Target, a DUF3828 domain-containing protein from Enterobacterales: MRRLFLIAMIFTPLAHAEITAQQQAVKFYNWYIQQAADLKNPLASPNLSRYVESNTYSSLMKAYKADEIDVDYFTKVQNFDDKDWLQHISADKVITDPVCTNVYMTFGQADKKHVSTCFVKEKGEWKIRSVTDIQ

Starting nanobody binder (numbered sequentially, like the target): QVQLQESGGGLVQAGGSLRLSCAASGNTSGIYYSGWYRQAPGKEREFVAAIKTDGYSRYADSVKGRFTISRDNAKNTVYLQMNSLKPEDTAVYYCASGLLVYWGQGTQVTVSS

Backbone model:
Amino acid sequence: MRRLFLIAMIFTPLAHAEITAQQQAVKFYNWYIQQAADLKNPLASPNLSRYVESNTYSSLMKAYKADEIDVDYFTKVQNFDDKDWLQHISADKVITDPVCTNVYMTFGQADKKHVSTCFVKEKGEWKIRSVTDIQ
Amino acid sequence: QVQLQESGGGLVQAGGSLRLSCAASGNTSGIYYSGWYRQAPGKEREFVAAIKTDGYSRYADSVKGRFTISRDNAKNTVYLQMNSLKPEDTAVYYCASGLLVYWGQGTQVTVSS
Repeated sequence: MRRLFLIAMIFTPLAHAEITAQQQAVKFYNWYIQQAADLKNPLASPNLSRYVESNTYSSLMKAYKADEIDVDYFTKVQNFDDKDWLQHISADKVITDPVCTNVYMTFGQADKKHVSTCFVKEKGEWKIRSVTDIQ
Repeated sequence: QVQLQESGGGLVQAGGSLRLSCAASGNTSGIYYSGWYRQAPGKEREFVAAIKTDGYSRYADSVKGRFTISRDNAKNTVYLQMNSLKPEDTAVYYCASGLLVYWGQGTQVTVSS
């Protein structure tokens, strides 16, 4: 009778880290933009380190604490319409080079913003190494 | 470029009130987030309150019920009404806007016992 409960322990094979860099990018930006929409600071969230490569994270935290951030690192804007962006987050294409798996992101519908988000594997997880402004 | 100018700081006795203002100038179109942070000597800057253009607001637990954030969209100005002030509210208060990219110079609030 009690052996029937062992089945639940292997039930979640999809919960382990087989998501693509594209899926991770969409997950990250939904979380990141929602934090801003809720008037929270995602740079102060411990959850940020789950998404960001450790050297990039350390450098970003140093810049944040020194008030040296002139544009948002992940979106490359100084402001955005959160209601428009939350409904229009897309990963358009993925281009792999020797350094990165680059996910090309588009935010918004009325005034679109484009970035390329460089992902690398760190401890088996896709993590952001850098973000490039595309327009 | 956006420039933020704080005003309304000063010296007040415990239990008193102050109203801070943050006027925004320059290219203010598309600014959806505005807020207040504070920094006491020897401490890290901490969140106080923030407001969106639609009036949605959020407060730090330490100021809930005592502080009220508001905005006048026509004047590009954000206000912080601070009531029932305590000595622990003593700090430099900074206005912030955008994705925490725009900061004012700060205004001193000193609450004496």

Nothing here is measured in a lab: every structure and every outcome is a computer prediction.

## Variant 1: Y32R

What happens when Y32R puts arginine in place of a tyrosine in the binder's CDR1 loop?

Prediction: The modelled interaction stays about the same. Y32 lies against target F80 and D81, while R32 keeps the D81 contact and hydrogen-bonds to the backbone of F80. One way of engaging this patch seems about as good as the other, and the starting sequence remains the best design so far.

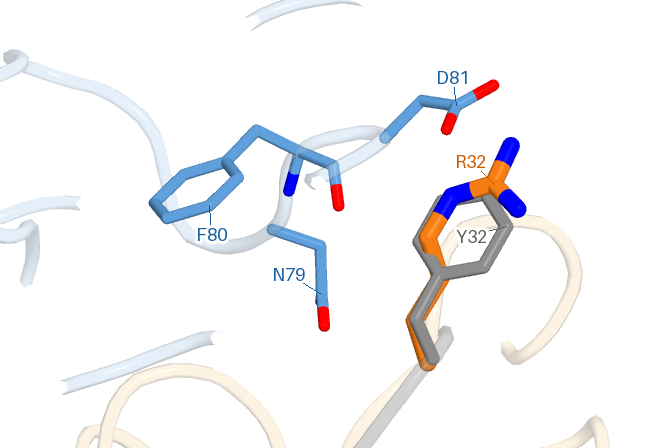
Y32R beside target N79, F80 and D81, with the old side chain in gray, the new one in orange and target residues in blue. Throughout, dashed lines are the polar contacts of just the one model drawn; only those that persist from model to model count as bonds in the text.

## Variant 2: Y32D

How does a negative charge at the same position, Y32D, compare with the tyrosine?

Prediction: The modelled interaction gets weaker. The ring's contacts with target F80 and D81 disappear, and the short aspartate sits close to target D82. Lost packing and repulsion between like charges probably both contribute, and the replacement is dropped.

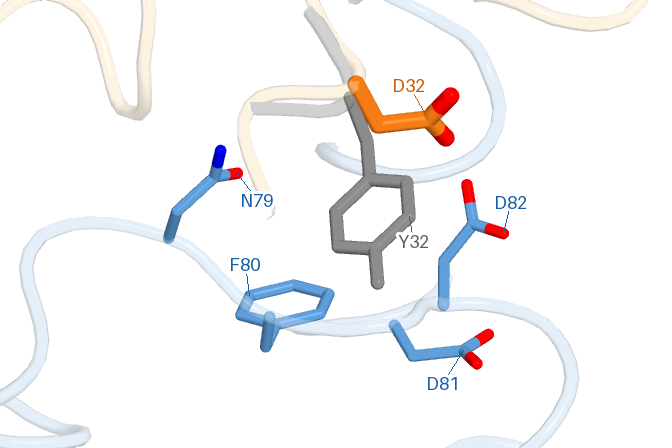
Y32D with target N79, F80, D81 and D82.

## Variant 3: D54E

D54E lengthens an acidic side chain in the binder's CDR2 by one carbon. What follows?

Prediction: A much weaker modelled interaction results. D54 forms a salt bridge with target K83, whereas the E54 variant cannot be placed reliably on the target. Since the charge is unchanged, the aspartate's length or its fit within the loop may be what matters. D54 stays.

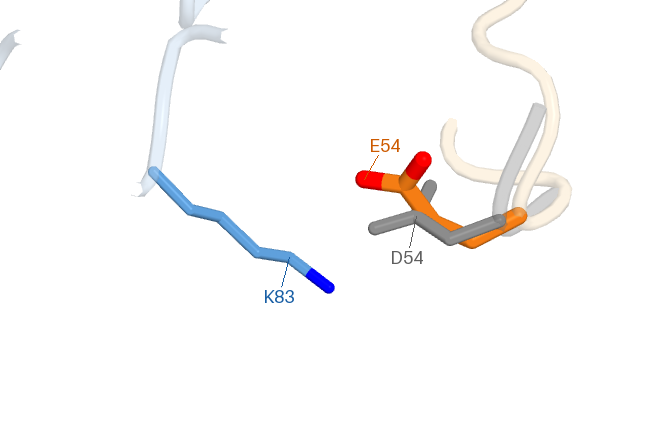
D54E with target K83.

## Variant 4: K52M

What is the effect of K52M, which exchanges a CDR2 lysine for an uncharged side chain of similar size?

Prediction: The modelled interaction becomes far weaker. K52 forms a salt bridge with target D82, hydrogen-bonds to the backbone of target A37 and rests against target L39. With M52, no dependable arrangement of the complex emerges. Methionine can offer nonpolar contact but has no charged amino group, which is the likely problem. The lysine is retained.

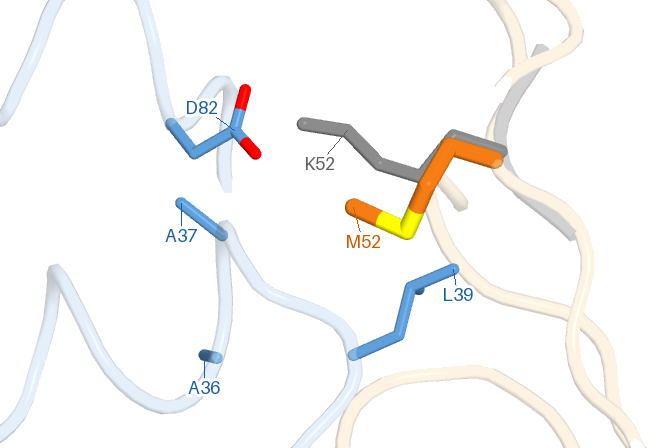
K52M laid onto the earlier design's pose, with target A36, A37, L39 and D82.

## Variant 5: Y33W

Y33W gives the binder a larger aromatic ring in CDR1. How does it fare?

Prediction: This replacement weakens the modelled interaction. Y33 sits against target A36, L39 and D82 and hydrogen-bonds to D82. W33 keeps only the L39 contact, and binder Y56 also loses touch with target D38. Tryptophan may be too bulky to settle into the same space, and it is not kept.

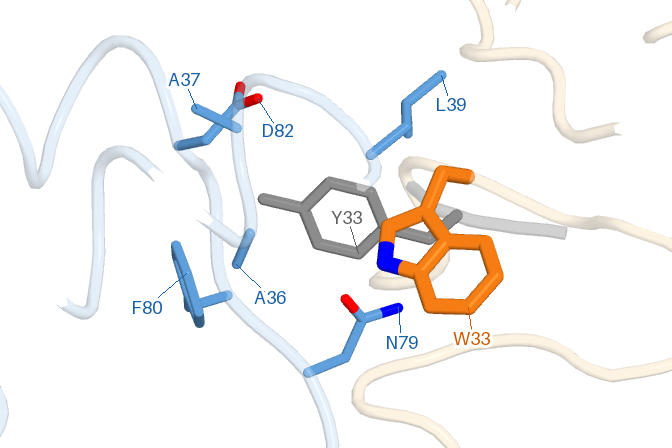
Y33W among target A36, A37, L39, N79, F80 and D82.

## Variant 6: Y32P

What does Y32P do by bringing a proline into CDR1?

Prediction: The modelled interaction comes out weaker. P32 touches target N79 instead of F80 and D81, and the neighboring binder residue Y33 loses both its packing and its hydrogen bond with target D82. Proline restricts the backbone, so it may reshape the loop as well as remove the aromatic ring. Y32 remains.

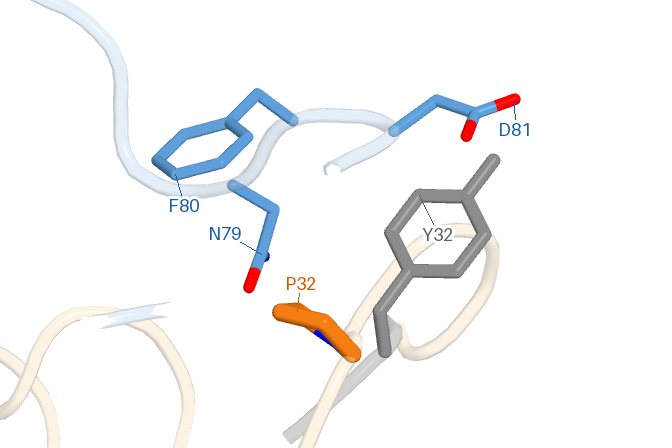
Y32P with target N79, F80 and D81.

## Variant 7: A50V

A50V enlarges a small nonpolar residue in the binder's CDR2. What is the result?

Prediction: The modelled interaction weakens sharply. A50 contacts target L39, but with valine the binder's position on the target is uncertain. A plausible reading is that alanine's methyl group already fills the space beside L39, leaving no room for a branched side chain. The replacement is set aside.

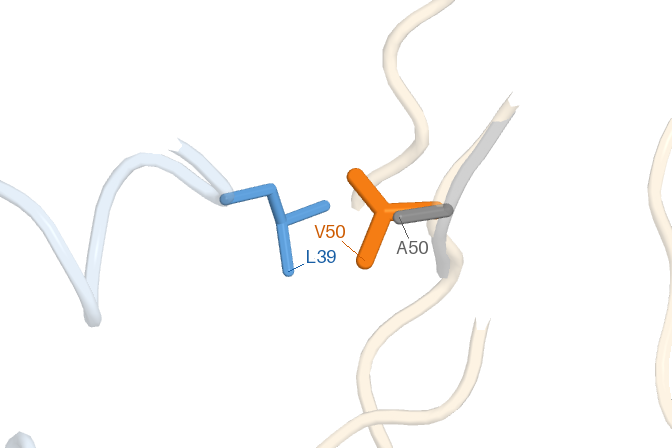
A50V laid onto the earlier design's pose, with target L39.

## Variant 8: L99I

Does it matter when L99I moves the branch point of a side chain in CDR3?

Prediction: There is little change in the modelled interaction. L99 contacts target D72, Q78, N79 and F80, and its backbone hydrogen-bonds to that of Q78. I99 still meets D72, Q78 and F80, without the N79 contact or the hydrogen bond. A nonpolar side chain of this size appears to be enough, but with no gain, L99 stays.

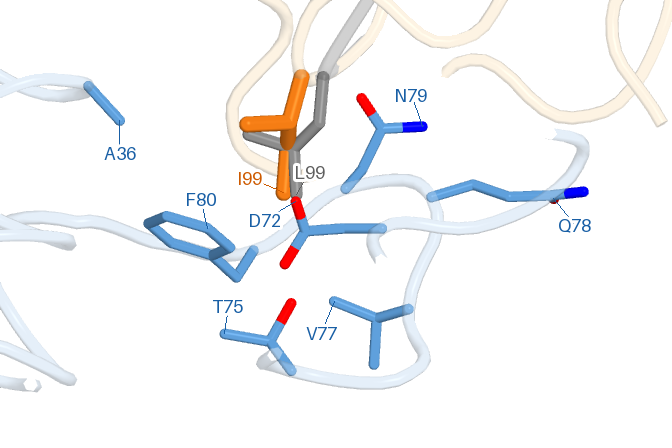
L99I with nearby target residues, including D72, Q78, N79 and F80.

## Variant 9: I51L

What comes of the reverse exchange in CDR2, I51L?

Prediction: Here the modelled interaction gets weaker. Both isoleucine and leucine only graze target L39, so the contacts do not explain the difference. An indirect effect on the adjacent binder residues A50 and K52 is possible. I51 is kept.

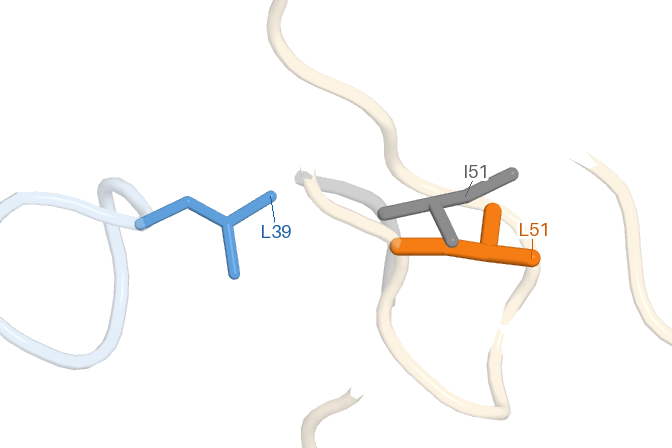
I51L with target L39.

## Variant 10: Y33E

How does the design respond to Y33E, which trades a CDR1 ring for an acidic side chain?

Prediction: The modelled interaction is far weaker. The tyrosine lies against target A36, L39 and D82, while the glutamate variant yields no trustworthy placement. Removing the ring and bringing a negative charge toward D82 are both likely to be costly. This variant is discarded.

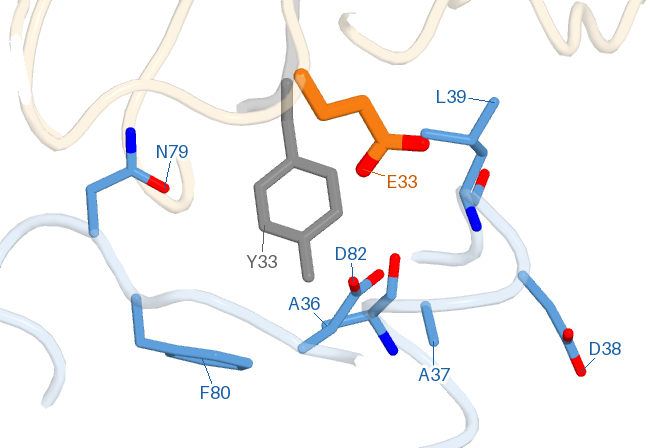
Y33E laid onto the earlier design's pose, with target residues including A36, L39, F80 and D82.

## Variant 11: A50I

What happens with A50I, which puts isoleucine at binder position 50 in CDR2?

Prediction: A large drop in the modelled interaction follows. Where alanine meets target L39, isoleucine leaves the complex too uncertain for its contacts to be read. Together with the valine result, this suggests a tight space that excludes branched side chains, even nonpolar ones. A50 stays.

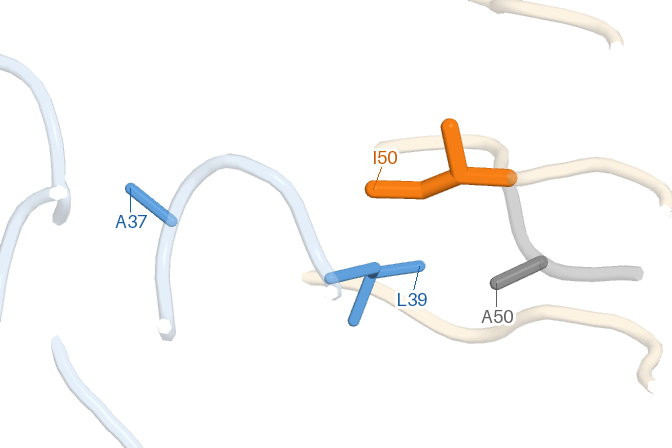
A50I with target A37 and L39.

## Variant 12: S57T

S57T adds a methyl group to a serine in CDR2. What does that do?

Prediction: It makes the modelled interaction weaker. Either residue has only marginal contact with target L39, but the flanking residues change: binder Y56 loses its contact with target D38, and binder R58 its contact with target K40. The extra methyl may shift this stretch of the binder. The serine is retained.

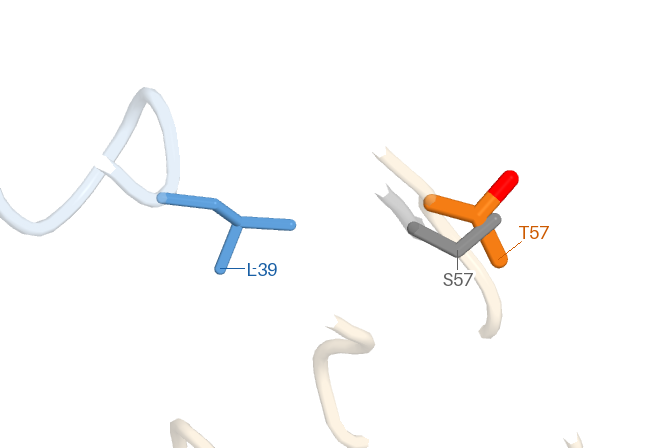
S57T with target L39.

## Variant 13: Y102L

What is the outcome of Y102L, which swaps a CDR3 tyrosine for leucine?

Prediction: The modelled interaction gets stronger. Y102 both touches and hydrogen-bonds to target Q78, and L102 keeps the contact without the bond. Elsewhere, binder Y33 gains a contact with target A37. The smaller side chain may let the binder seat itself better, though the local contacts alone do not explain the gain. Y102L is carried forward into the best design so far.

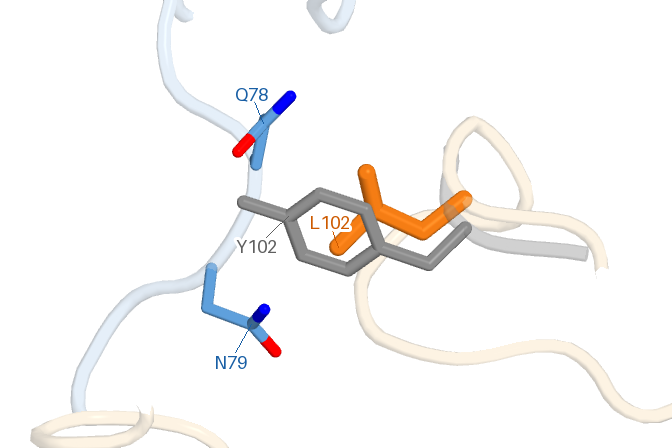
Y102L with target Q78 and N79.

## Variant 14: G30D

With L102 in place, what does G30D do in the binder's CDR1?

Prediction: The modelled interaction holds roughly level. G30 only brushes target N79 and F80. D30 hydrogen-bonds to N79 through its own backbone, while binder Y33 loses its packing against target D82. These changes may offset each other, and the replacement is not adopted.

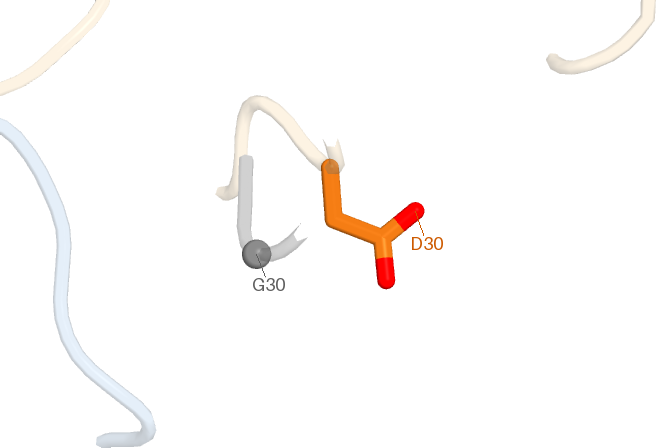
G30D, with no target residue near enough to be drawn.

## Variant 15: G98E

G98E puts a long acidic side chain where CDR3 has a glycine. How does it compare?

Prediction: The modelled interaction is weaker than in the best design so far. The backbone of G98 hydrogen-bonds to target N79. E98 instead leans on N79 and hydrogen-bonds to the backbone of target F80, while binder Y33 loses its contacts with target A36 and A37 and its hydrogen bond to target D82. The glutamate seems to make its contacts at the expense of CDR1, and G98 remains.

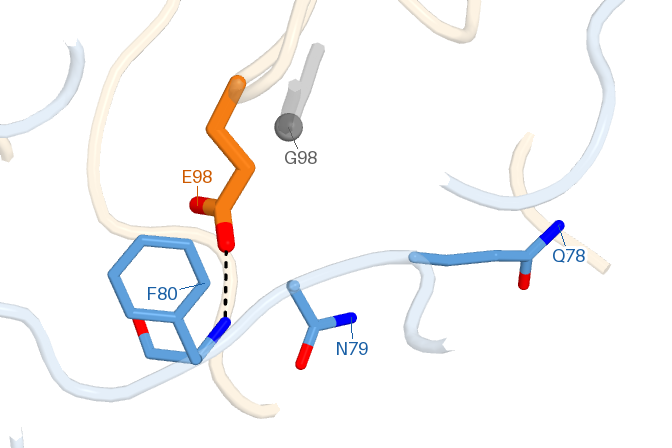
G98E with target Q78, N79 and F80.

## Variant 16: G30S

What about G30S, a small polar replacement in CDR1?

Prediction: The modelled interaction is essentially unchanged. Glycine skims target N79 and F80, serine skims only N79, and binder Y33 loses its contact with target A37. As with aspartate, this position seems too peripheral to matter much. The glycine stays.

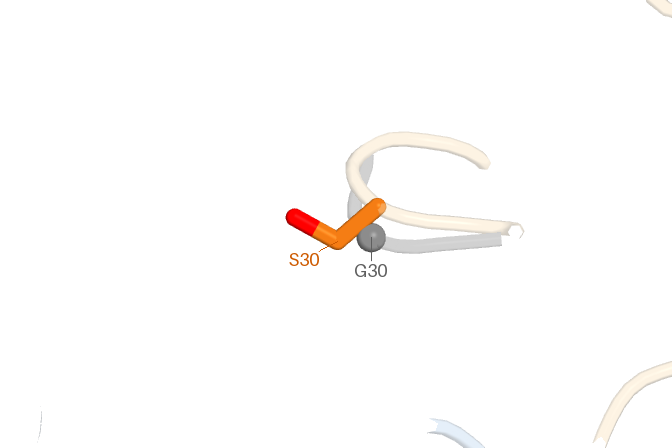
G30S, with no target residue close enough to appear.

## Variant 17: Y33F

What follows when Y33F removes the hydroxyl from this CDR1 tyrosine?

Prediction: A stronger modelled interaction results. In the best design so far, Y33 contacts target A36, A37, L39 and D82 and hydrogen-bonds to D82. F33 gives up that bond and the A37 and L39 contacts, sits against target A36, F80 and D82, and hydrogen-bonds to target N79 through its backbone. Given the tryptophan and glutamate results, a ring of this size appears to matter more than the hydroxyl. Y33F is carried forward.

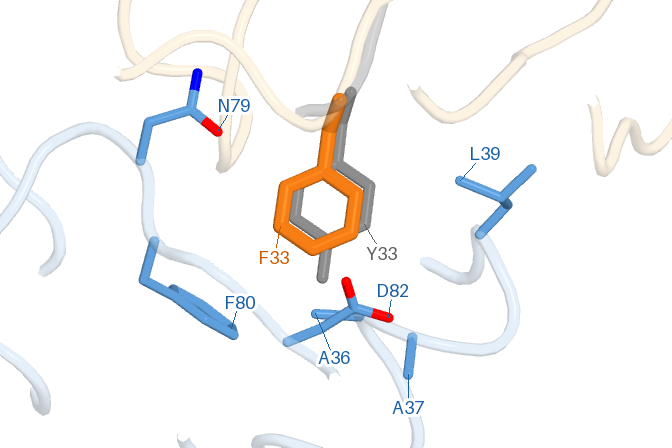
Y33F among target A36, A37, L39, N79, F80 and D82.

## The final design

The best design overall combines Y33F and Y102L: QVQLQESGGGLVQAGGSLRLSCAASGNTSGIYFSGWYRQAPGKEREFVAAIKTDGYSRYADSVKGRFTISRDNAKNTVYLQMNSLKPEDTAVYYCASGLLVLWGQGTQVTVSS

Its modelled interaction is much stronger than that of the starting design, and the interface is predicted with moderate confidence.

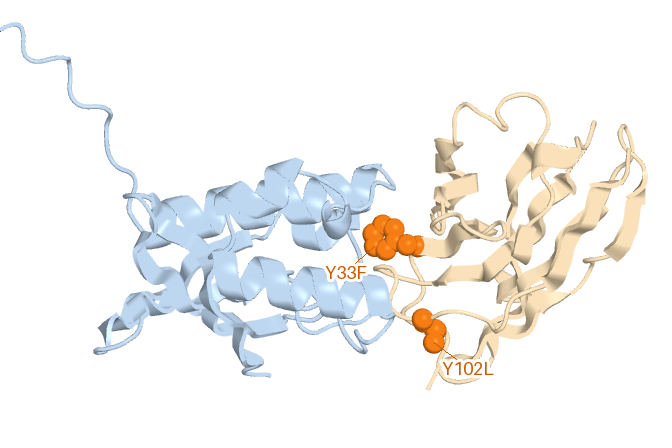
The whole final complex, with the target in pale blue, the binder in pale orange and the Y33F and Y102L side chains as orange spheres.

## What this target wants from a binder

In CDR1, the predictions favor phenylalanine at binder position 33, against target A36, F80 and D82. Position 32 suits a long side chain that reaches target F80 and D81, with tyrosine and arginine doing about equally well. Position 30 tolerates glycine, serine or aspartate.

In CDR2, they favor a close match of size and charge: a small alanine at 50 against target L39, lysine at 52 paired with target D82, and aspartate at 54 paired with target K83. Binder Y56 and R58 cover target D38 to K40, and framework R45 forms a salt bridge with target D67, although no variant tests these residues directly.

In CDR3, they favor leucine or isoleucine at 99 against target D72 and F80, and glycine over glutamate at 98. Leucine is preferred to tyrosine at 102, even though it is not among the main contacts of the final model. The untested binder residues S97, L100 and V101 extend the interface to target N79, N41 and the I69 to V71 stretch, respectively.

The predictions disfavor acidic residues at binder positions 32 and 33 near target D82, proline at 32, tryptophan at 33, branched side chains at 50 and loss of the charge at 52. Even conservative CDR2 replacements call for caution, since I51L and S57T weaken the modelled interaction and D54E weakens it greatly.